Shaping a minibinder against an SCP2 domain protein

The target was an SCP2 domain-containing protein from an Acidimicrobiaceae bacterium. Its binding site was a mostly helical surface toward the C-terminal end of the sequence shown here.

Target sequence: MVDFWSEEWFAAVNSSADVLPSIDGLSFSFDVEVSESANGKVRAHGQVTDGRLSAFTAGKFVPEVKGEKADVSFVGKAKRLMPIITGEQPALVAYMLGELKVEGEYQLVVDELVNRGDAVAFETFRADVASATSV

Starting binder sequence: NELMKRLKNDLKFFYFLKRIFQSPSAKNKENVAYVSKIFEIAKEYTEEYIEKYSKELDKKVIKEVKKTFKEIEKLIKKLEKKLQ

The predicted pose of the binder on its target:
């Protein structure tokens, strides 16, 4: 088990994504902002390439073109996001309640991933991340 | 009206869930079971909200939410029989 938001934790998350199916053409950049964590506001960013998470790492999204934003932004408070990781609160319910905000091209996540993805594979991914996370 | 914003957002979410049950992903028994669990949890939150604020909420929207619940429940039962 590794600490949440540690280098090892990001490596574990990226590794866990191997269970996700390939979804041809579903590719986008994203960033994450977690507020009210043990370290205050923390940020990460990554890439979804053909439906699979990769390159998830700490820090602000760095655009190739100045002023460009990540395609999708995930925003939430640490205390609201941890129950999603543990499985206590389903991600889609957290989204409905505003506990997890999905901004920008949110339809790439809410519509495309859900319609074209595999709910069992997403649950396996979540469970693998949870088992690796020290809370 | 902030109270109505939440209810209308919830309704949009249930329209979204309804579309999932009508999509190709609904041909997989495990996907139906997972999304059905999501629906039941989400429905409880929305029902609690309606119960708490019913006097301040638009009755037409409440009726549409409840109608949508019944449509989703009917879809789930049909899918569960088909995929058994």
């Amino acid at each position: 088990m590794v600490d949440f938001w540690s280098e090892e934790w990001f490596a574990a998350v990226n590794s866990s994504a191997d269970v996700l199916p390939s979804i041809d053409g579903l590719s986008f950049s994203f960033d994450v902002e977690v507020s009210e964590s043990a370290n205050g506001k923390v940020r990460a960013h990554g890439q979804v390439t053909d439906g699979r998470l990769s390159a998830f790492t700490a820090g602000k999204f760095v655009p190739e073109v100045k002023g460009e934003k990540a395609d999708v932004s995930f925003v939430g408070k640490a205390k609201r996001l941890m129950p999603i990781i543990t499985g206590e609160q389903p991600a889609l319910v957290a989204y409905m309640l505003g506990e997890l905000k999905v901004e920008g091209e949110y339809q790439l996540v809410v519509d495309e991933l859900v319609n074209r993805g595999d709910a069992v594979a997403f649950e396996t991914f979540r469970a693998d991340v949870a088992s690796a996370t020290s809370v | 009206n902030e109270l109505m914003k939440r209810l209308k957002n919830d309704l949009k979410f249930f329209y979204f869930l309804k579309r999932i049950f009508q999509s190709p992903s609904a041909k997989n028994k495990e996907n139906v079971a997972y999304v059905s669990k999501i629906f039941e949890i989400a429905k409880e939150y929305t029902e609690e909200y309606i119960e708490k604020y019913s006097k301040e909420l638009d009755k037409k929207v409440i009726k549409e939410v409840k109608k949508t619940f019944k449509e989703i429940e009917k879809l789930i039962k049909k899918l569960e029989k088909k995929l058994q």

All structures and effects on binding described here were computed, and none was tested by experiment.

The binder had 84 residues, and every residue named below with a higher number belongs to the target. The site included a nonpolar patch formed by P90, L92, V93, M96 and L97, and a stretch of mixed polarity from V110 to E123.

In the starting binder's first helix, N9, D10, F13 and F14 gathered around target M96, F16 and I20 reached V114, and R19 formed a salt bridge with D111. In the second helix, E30, N31 and Y34 met the target around A119 and V120, while I38, I41, A42 and Y45 lay along the nonpolar patch. Each step applied one or more mutations to the best design so far, called the parent, and was judged against it.

In the first step, Y34K appeared strongly detrimental to predicted binding. The parent's tyrosine rested against target A119, whereas the lysine only grazed A119 and F122. An aromatic ring offers a broad face to an alanine methyl group, and a flexible, charged chain probably covered it less well. The parent was kept.

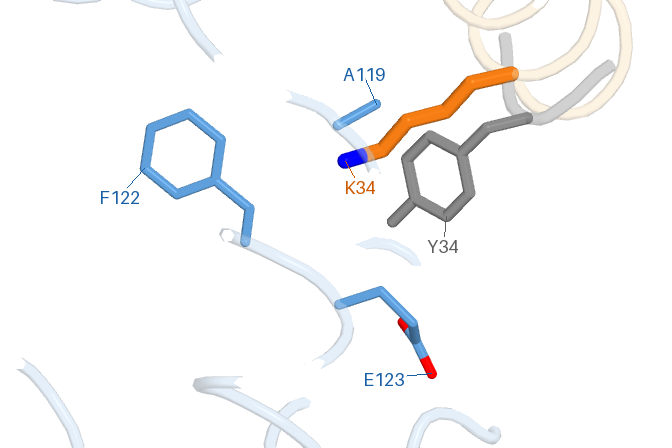
Y34K beside target A119, F122 and E123, with the old side chain in gray, the new one in orange and target residues in blue. Here and below, any dashes link polar atoms that lie close in one sampled model; the text counts only contacts that most of the models share.

The thing to know about F14I, Y34V and Y45E, made together, is that they greatly weakened the predicted interaction. In the parent, F14 touched target M96, Y34 touched A119, and Y45 lay on V93 and L97. The variant could not be placed reliably on the target. Removing three rings while putting a charge beside nonpolar residues was a plausible cause, but no single mutation could be blamed. None was retained.

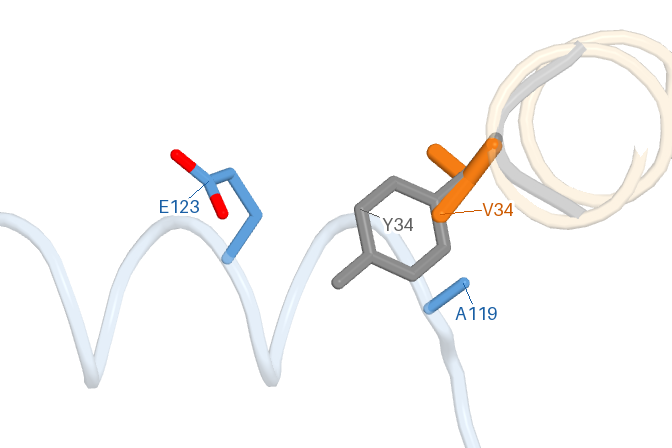
Y34V near target A119 and E123, with the variant laid onto the parent's pose.

For the binder in complex with the target, the combination of N9I, F13Y and I41V was predicted to reduce affinity sharply. N9 had donated a hydrogen bond to the backbone of target M96, which an isoleucine side chain cannot do. F13 had lain against L92 and M96, and now carried a polar hydroxyl, while I41, which had met P90 and V93, was shortened. No trustworthy complex emerged to show which change mattered, and the parent stayed.

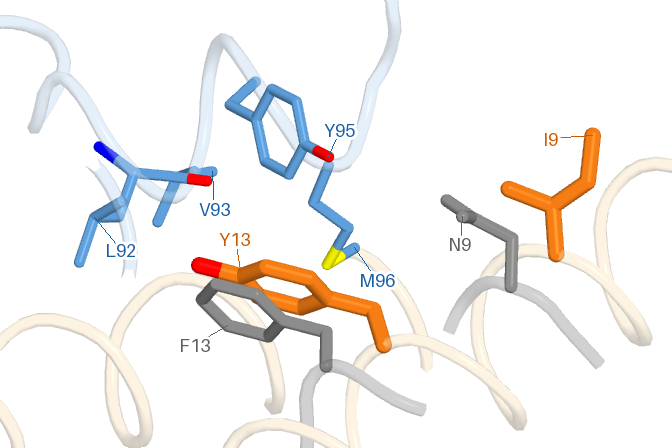
F13Y and N9I with target L92, V93, Y95 and M96.

The predicted binding verdict for F13I was that it worsened greatly. Isoleucine still met target L92 and M96 and also reached Y95, while binder L17 gained contact with L92 and binder Y45 with M96. However, N9 lost its hydrogen bond, F14 left M96, and E30 left V120. The branched side chain may have seated the helix differently from the flat ring, so the new contacts need not have meant a better fit. F13 was kept.

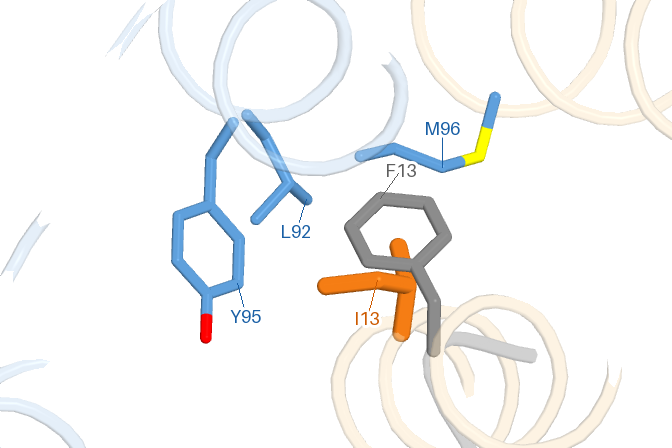
F13I with target L92, Y95 and M96.

The computed outcome of V35Y for engagement of the target was an improvement. Valine at this position in the second helix had made no consistent contact. Tyrosine reached target L92, V114 and A119, and binder S25, in the loop between the helices, gained a hydrogen bond to the backbone of N115. The larger side chain probably filled unused space between the two parts of the site. This variant became the parent.

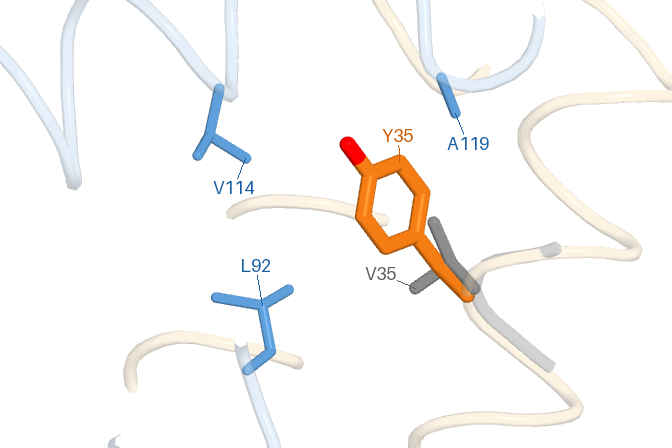
V35Y with target L92, V114 and A119.

Together, F13L, P24Y and I38H made predicted binding much weaker. In the parent, F13 sat against target L92, Y95 and M96, P24 in the loop brushed N115, and I38 met P90 and L92. The variant had no dependable bound arrangement. The loss of the F13 ring, a loop loosened by removing proline, or a polar histidine on a nonpolar surface could each have contributed. The set was discarded.

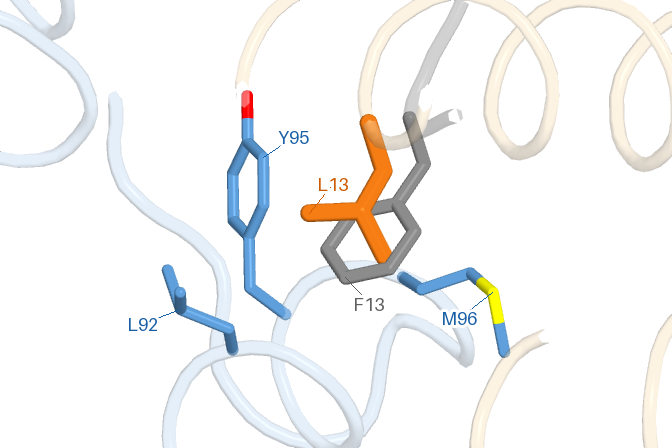
F13L with target L92, Y95 and M96.

E30G appeared roughly inconsequential for predicted binding. The glutamate, early in the second helix, had leaned on target V120, and glycine kept only a trace of that contact. Valine offers nothing to a carboxylate, so the contact was probably worth little. With no clear gain, the parent kept E30.

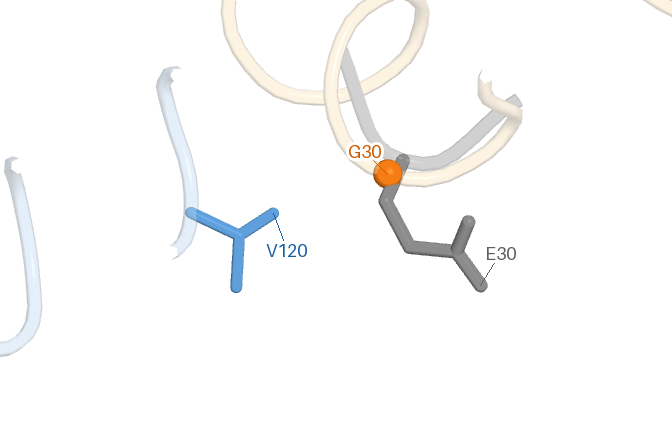
E30G with target V120.

The thing to know about A42L is that it severely weakened the modelled interaction. Alanine had fitted against target M96. Leucine touched both M96 and V93, but binder Y45, a helical turn away, lost its own contact with V93. This suggested a tight space in which added bulk displaced a neighbour, even though leucine matched the nonpolar character of the patch. Alanine stayed.

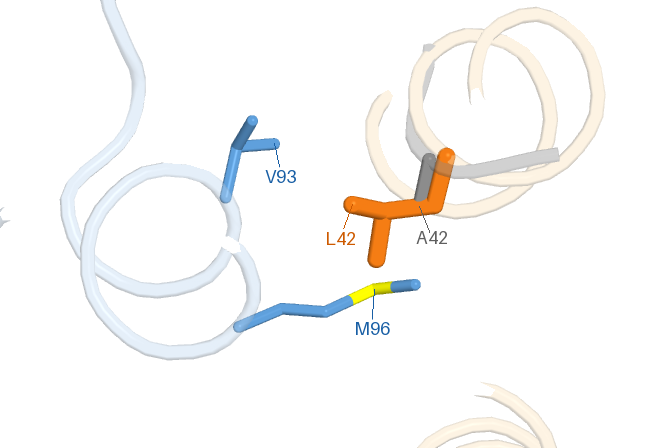
A42L with target V93 and M96.

For the binder in complex with the target, F14H was predicted to be an affinity-enhancing change. Phenylalanine had pressed on target M96, which histidine scarcely reached. Elsewhere, binder S23 gained a hydrogen bond to the backbone of N115 and binder Y34 gained one to E123, while I41 left P90. A smaller, more polar ring may have let the binder settle toward the other part of the site, although the local contacts alone did not explain the gain. H14 joined Y35 in the parent.

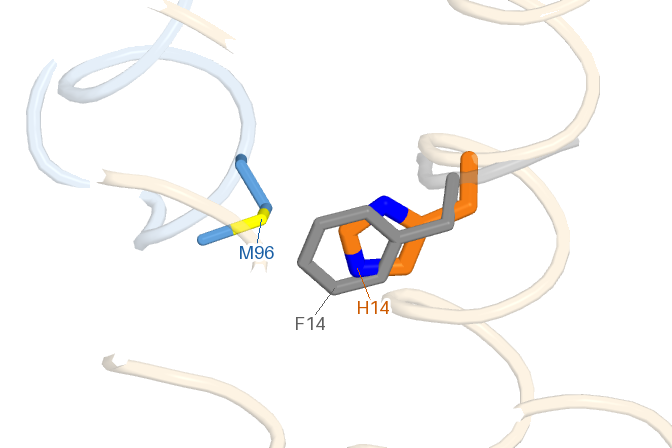
F14H with target M96.

For A42M, the verdict was that predicted binding worsened greatly. The parent's alanine met target M96 directly, and the variant gave no reliable complex. Methionine is unbranched and flexible, but it apparently still needed more room than this position offered. It was not carried forward.

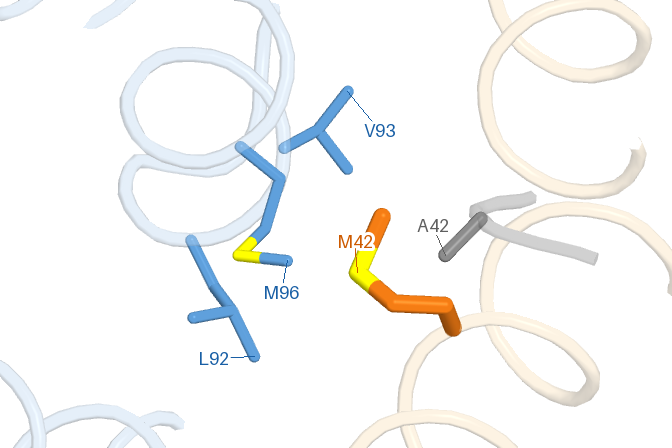
A42M with target L92, V93 and M96.

The computed outcome of A42L, now tried on the parent containing H14, was a large loss of engagement. Where alanine had sat against target M96, the leucine variant could no longer be positioned with any confidence. The change at position 14 had apparently not made room for bulk here, and A42 remained.

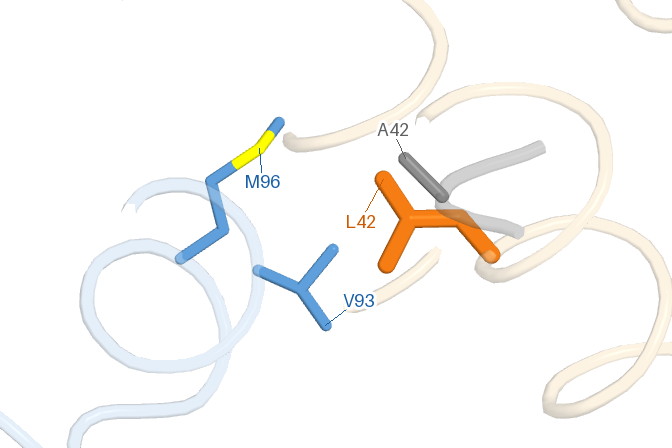
A42L with target V93 and M96.

I20W made predicted binding far weaker. Isoleucine in the first helix had made a nonpolar contact with target V114, whereas tryptophan lay against N115. Binder S23 lost its hold on N115, including the hydrogen bond, and S25 lost its bond to the backbone of V114. The large indole probably intruded where the binder's loop approached the target. The parent kept I20.

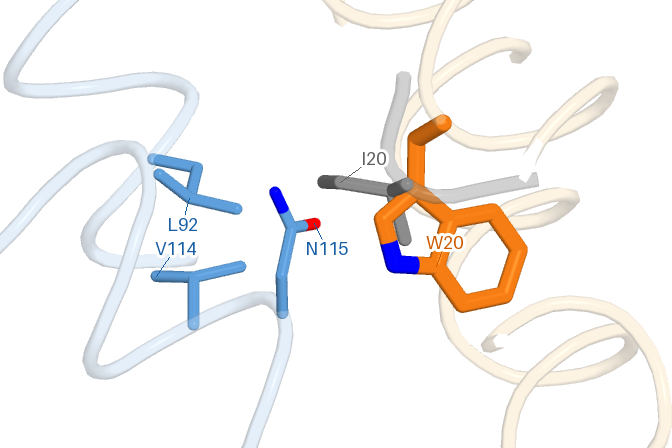
I20W with target L92, V114 and N115.

The combination of S23V, S25R and E30K appeared highly detrimental to modelled binding. In the parent, S23 hydrogen-bonded to the backbone of target N115, and S25 to the backbone of V114, N115 and G117. Valine made no lasting contact. Arginine touched N115 and R116 but bonded only to N115, while lysine still met V120. Binder F13 also left Y95, I20 left V114, and N31 lost its bond to A119.

A serine hydroxyl can bond to a backbone at close range, so replacing the serines was the likelier cause, especially as position 30 had tolerated glycine. The mutations were not separated, however, and all were dropped.

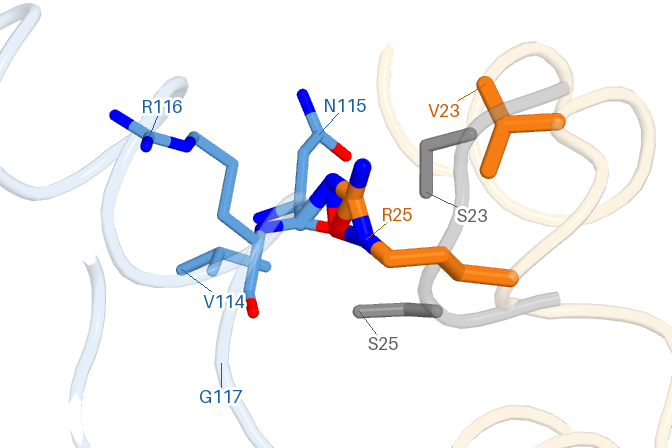
S25R and S23V with target V114, N115, R116 and G117.

The thing to know about R19Y is that it greatly weakened the predicted interaction. The arginine's salt bridge with target D111 gave way to a tyrosine contact with N115. Binder I41 regained P90, but S23 came away from N115 and S25 lost its backbone-to-backbone bond there. The mutation probably both removed a useful charge pair and disturbed the loop, much as the ring at position 20 had. R19 stayed.

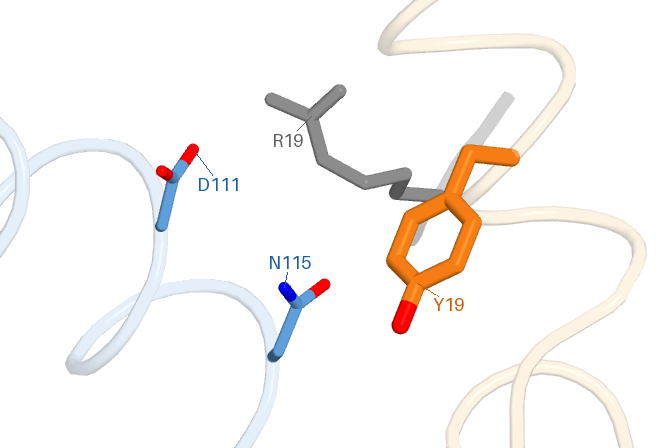
R19Y with target D111 and N115.

For the binder in the modelled complex, I38T was an approximately affinity-neutral change. Isoleucine had met target P90 and L92. Threonine kept only L92, while binder I41 took up contact with P90, which may have compensated for the smaller side chain. The parent retained I38.

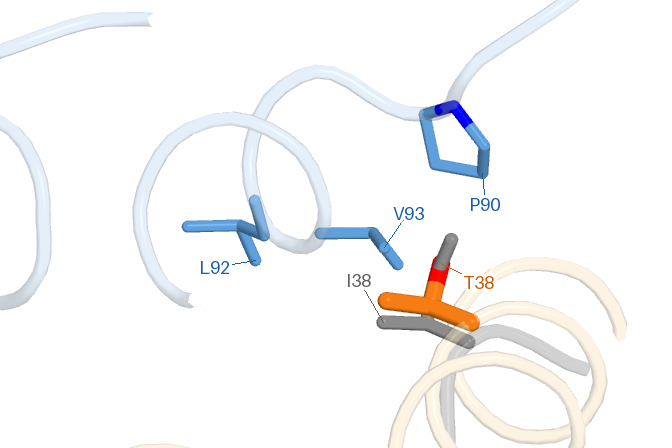
I38T with target P90, L92 and V93.

The verdict for D10Y, F16L and K37R together was that predicted binding improved. Aspartate had hardly reached target M96, whereas tyrosine lay on M96 and L97. F16 had met Y106 and V110 in the parent, and leucine kept V110. Neither lysine nor arginine at position 37 made a persistent contact. Exchanging a charge for a ring beside the nonpolar patch was the most apparent explanation, but no variant isolated it. All three mutations entered the parent.

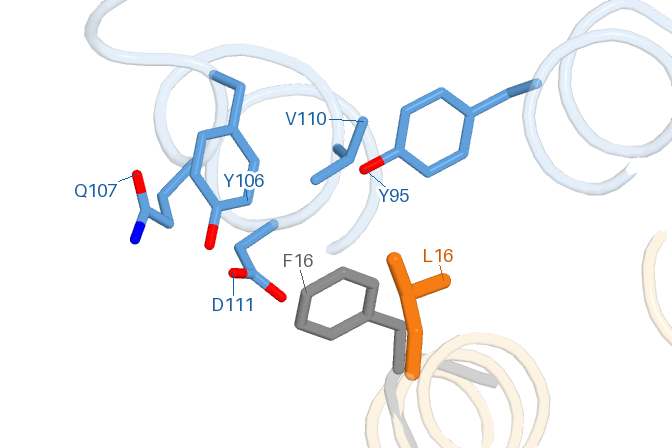
F16L with target Y95, Y106, Q107, V110 and D111.

The computed outcome of Y34K on this parent was a large loss of engagement. The parent's tyrosine still covered target A119, and the lysine variant yielded no credible bound structure. The gains made elsewhere had seemingly not made this ring dispensable, and Y34 was kept.

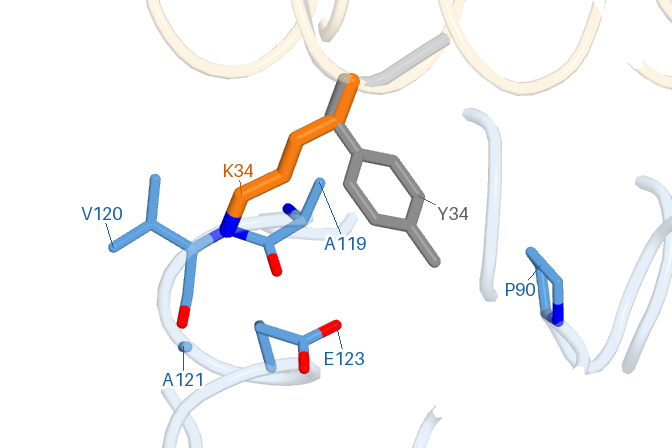
Y34K near target P90, A119, V120, A121 and E123, with the variant laid onto the parent's pose.

Together, F13Y, Y35I and I38V made predicted binding much weaker. Y13 kept the contacts with target L92, Y95 and M96 and added a hydrogen bond to the backbone of L92. V38 kept P90 and L92 but lost V93, and binder I41 gained P90. I35 only skimmed L92 and A119 and no longer reached V114, while S25 lost hydrogen bonds to the backbone of V114, N115 and G117. This resembled a reversal of V35Y, which pointed toward position 35 without excluding the other mutations. The parent was unchanged.

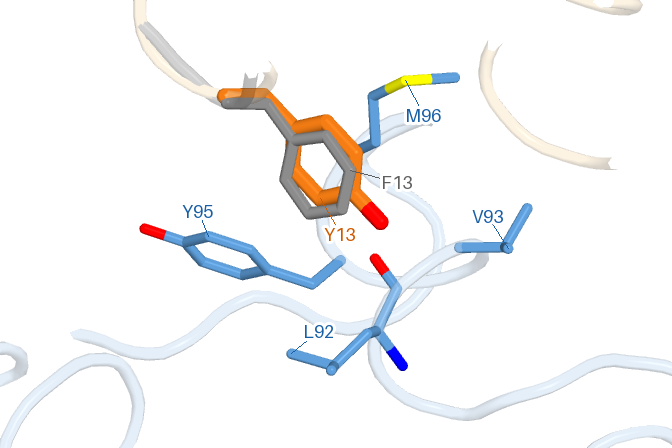
F13Y with target L92, V93, Y95 and M96.

A42Q appeared strongly detrimental to predicted binding. It replaced the methyl group against target M96 with a longer, polar side chain, and the variant's placement on the target was uncertain. Since nonpolar leucine and methionine had also fared badly, size was the simplest shared explanation. Alanine was retained.

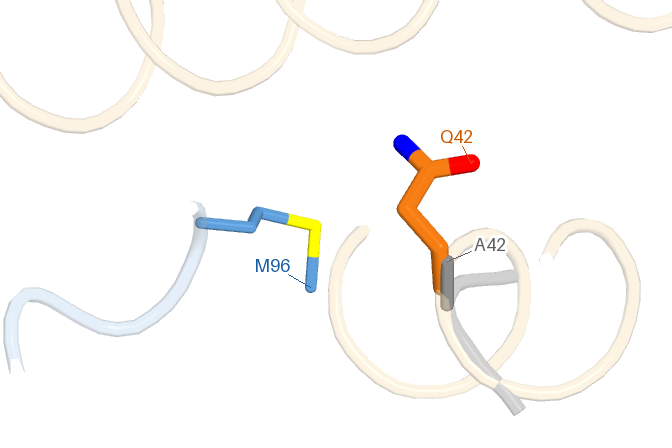
A42Q with target M96.

The best design overall carried D10Y, F14H, F16L, V35Y and K37R. It was predicted to bind far better than the starting design, and its interface was modelled with confidence.

Final binder sequence: NELMKRLKNYLKFHYLLKRIFQSPSAKNKENVAYYSRIFEIAKEYTEEYIEKYSKELDKKVIKEVKKTFKEIEKLIKKLEKKLQ

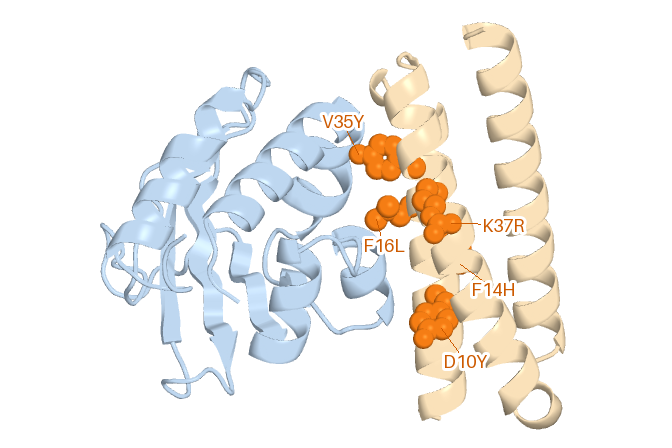
The whole final complex, with the target in pale blue, the binder in pale orange and the side chains that differ from the start as orange spheres.

The predictions favored a binder that covered the target's nonpolar patch from L92 to L97 with phenylalanine at position 13, tyrosines at 10 and 45, and a small alanine at 42. Of these, F13 and A42 had the support of single mutations. They also favored tyrosine at 35 to span target L92, V114 and A119, tyrosine at 34 over A119, and isoleucine at 20 against V114. The preferred polar contacts were arginine at 19, paired with target D111, and small serines at 23 and 25, bonded to the target backbone around N115.

Binder position 14 did better with histidine than with phenylalanine, and positions 30 and 38 each tolerated a smaller residue. The predictions weighed against enlarging position 42, removing the rings at 13, 34 or 35, and placing bulky aromatics at 19 or 20, where they seemed to unsettle the loop's hydrogen bonds to the target.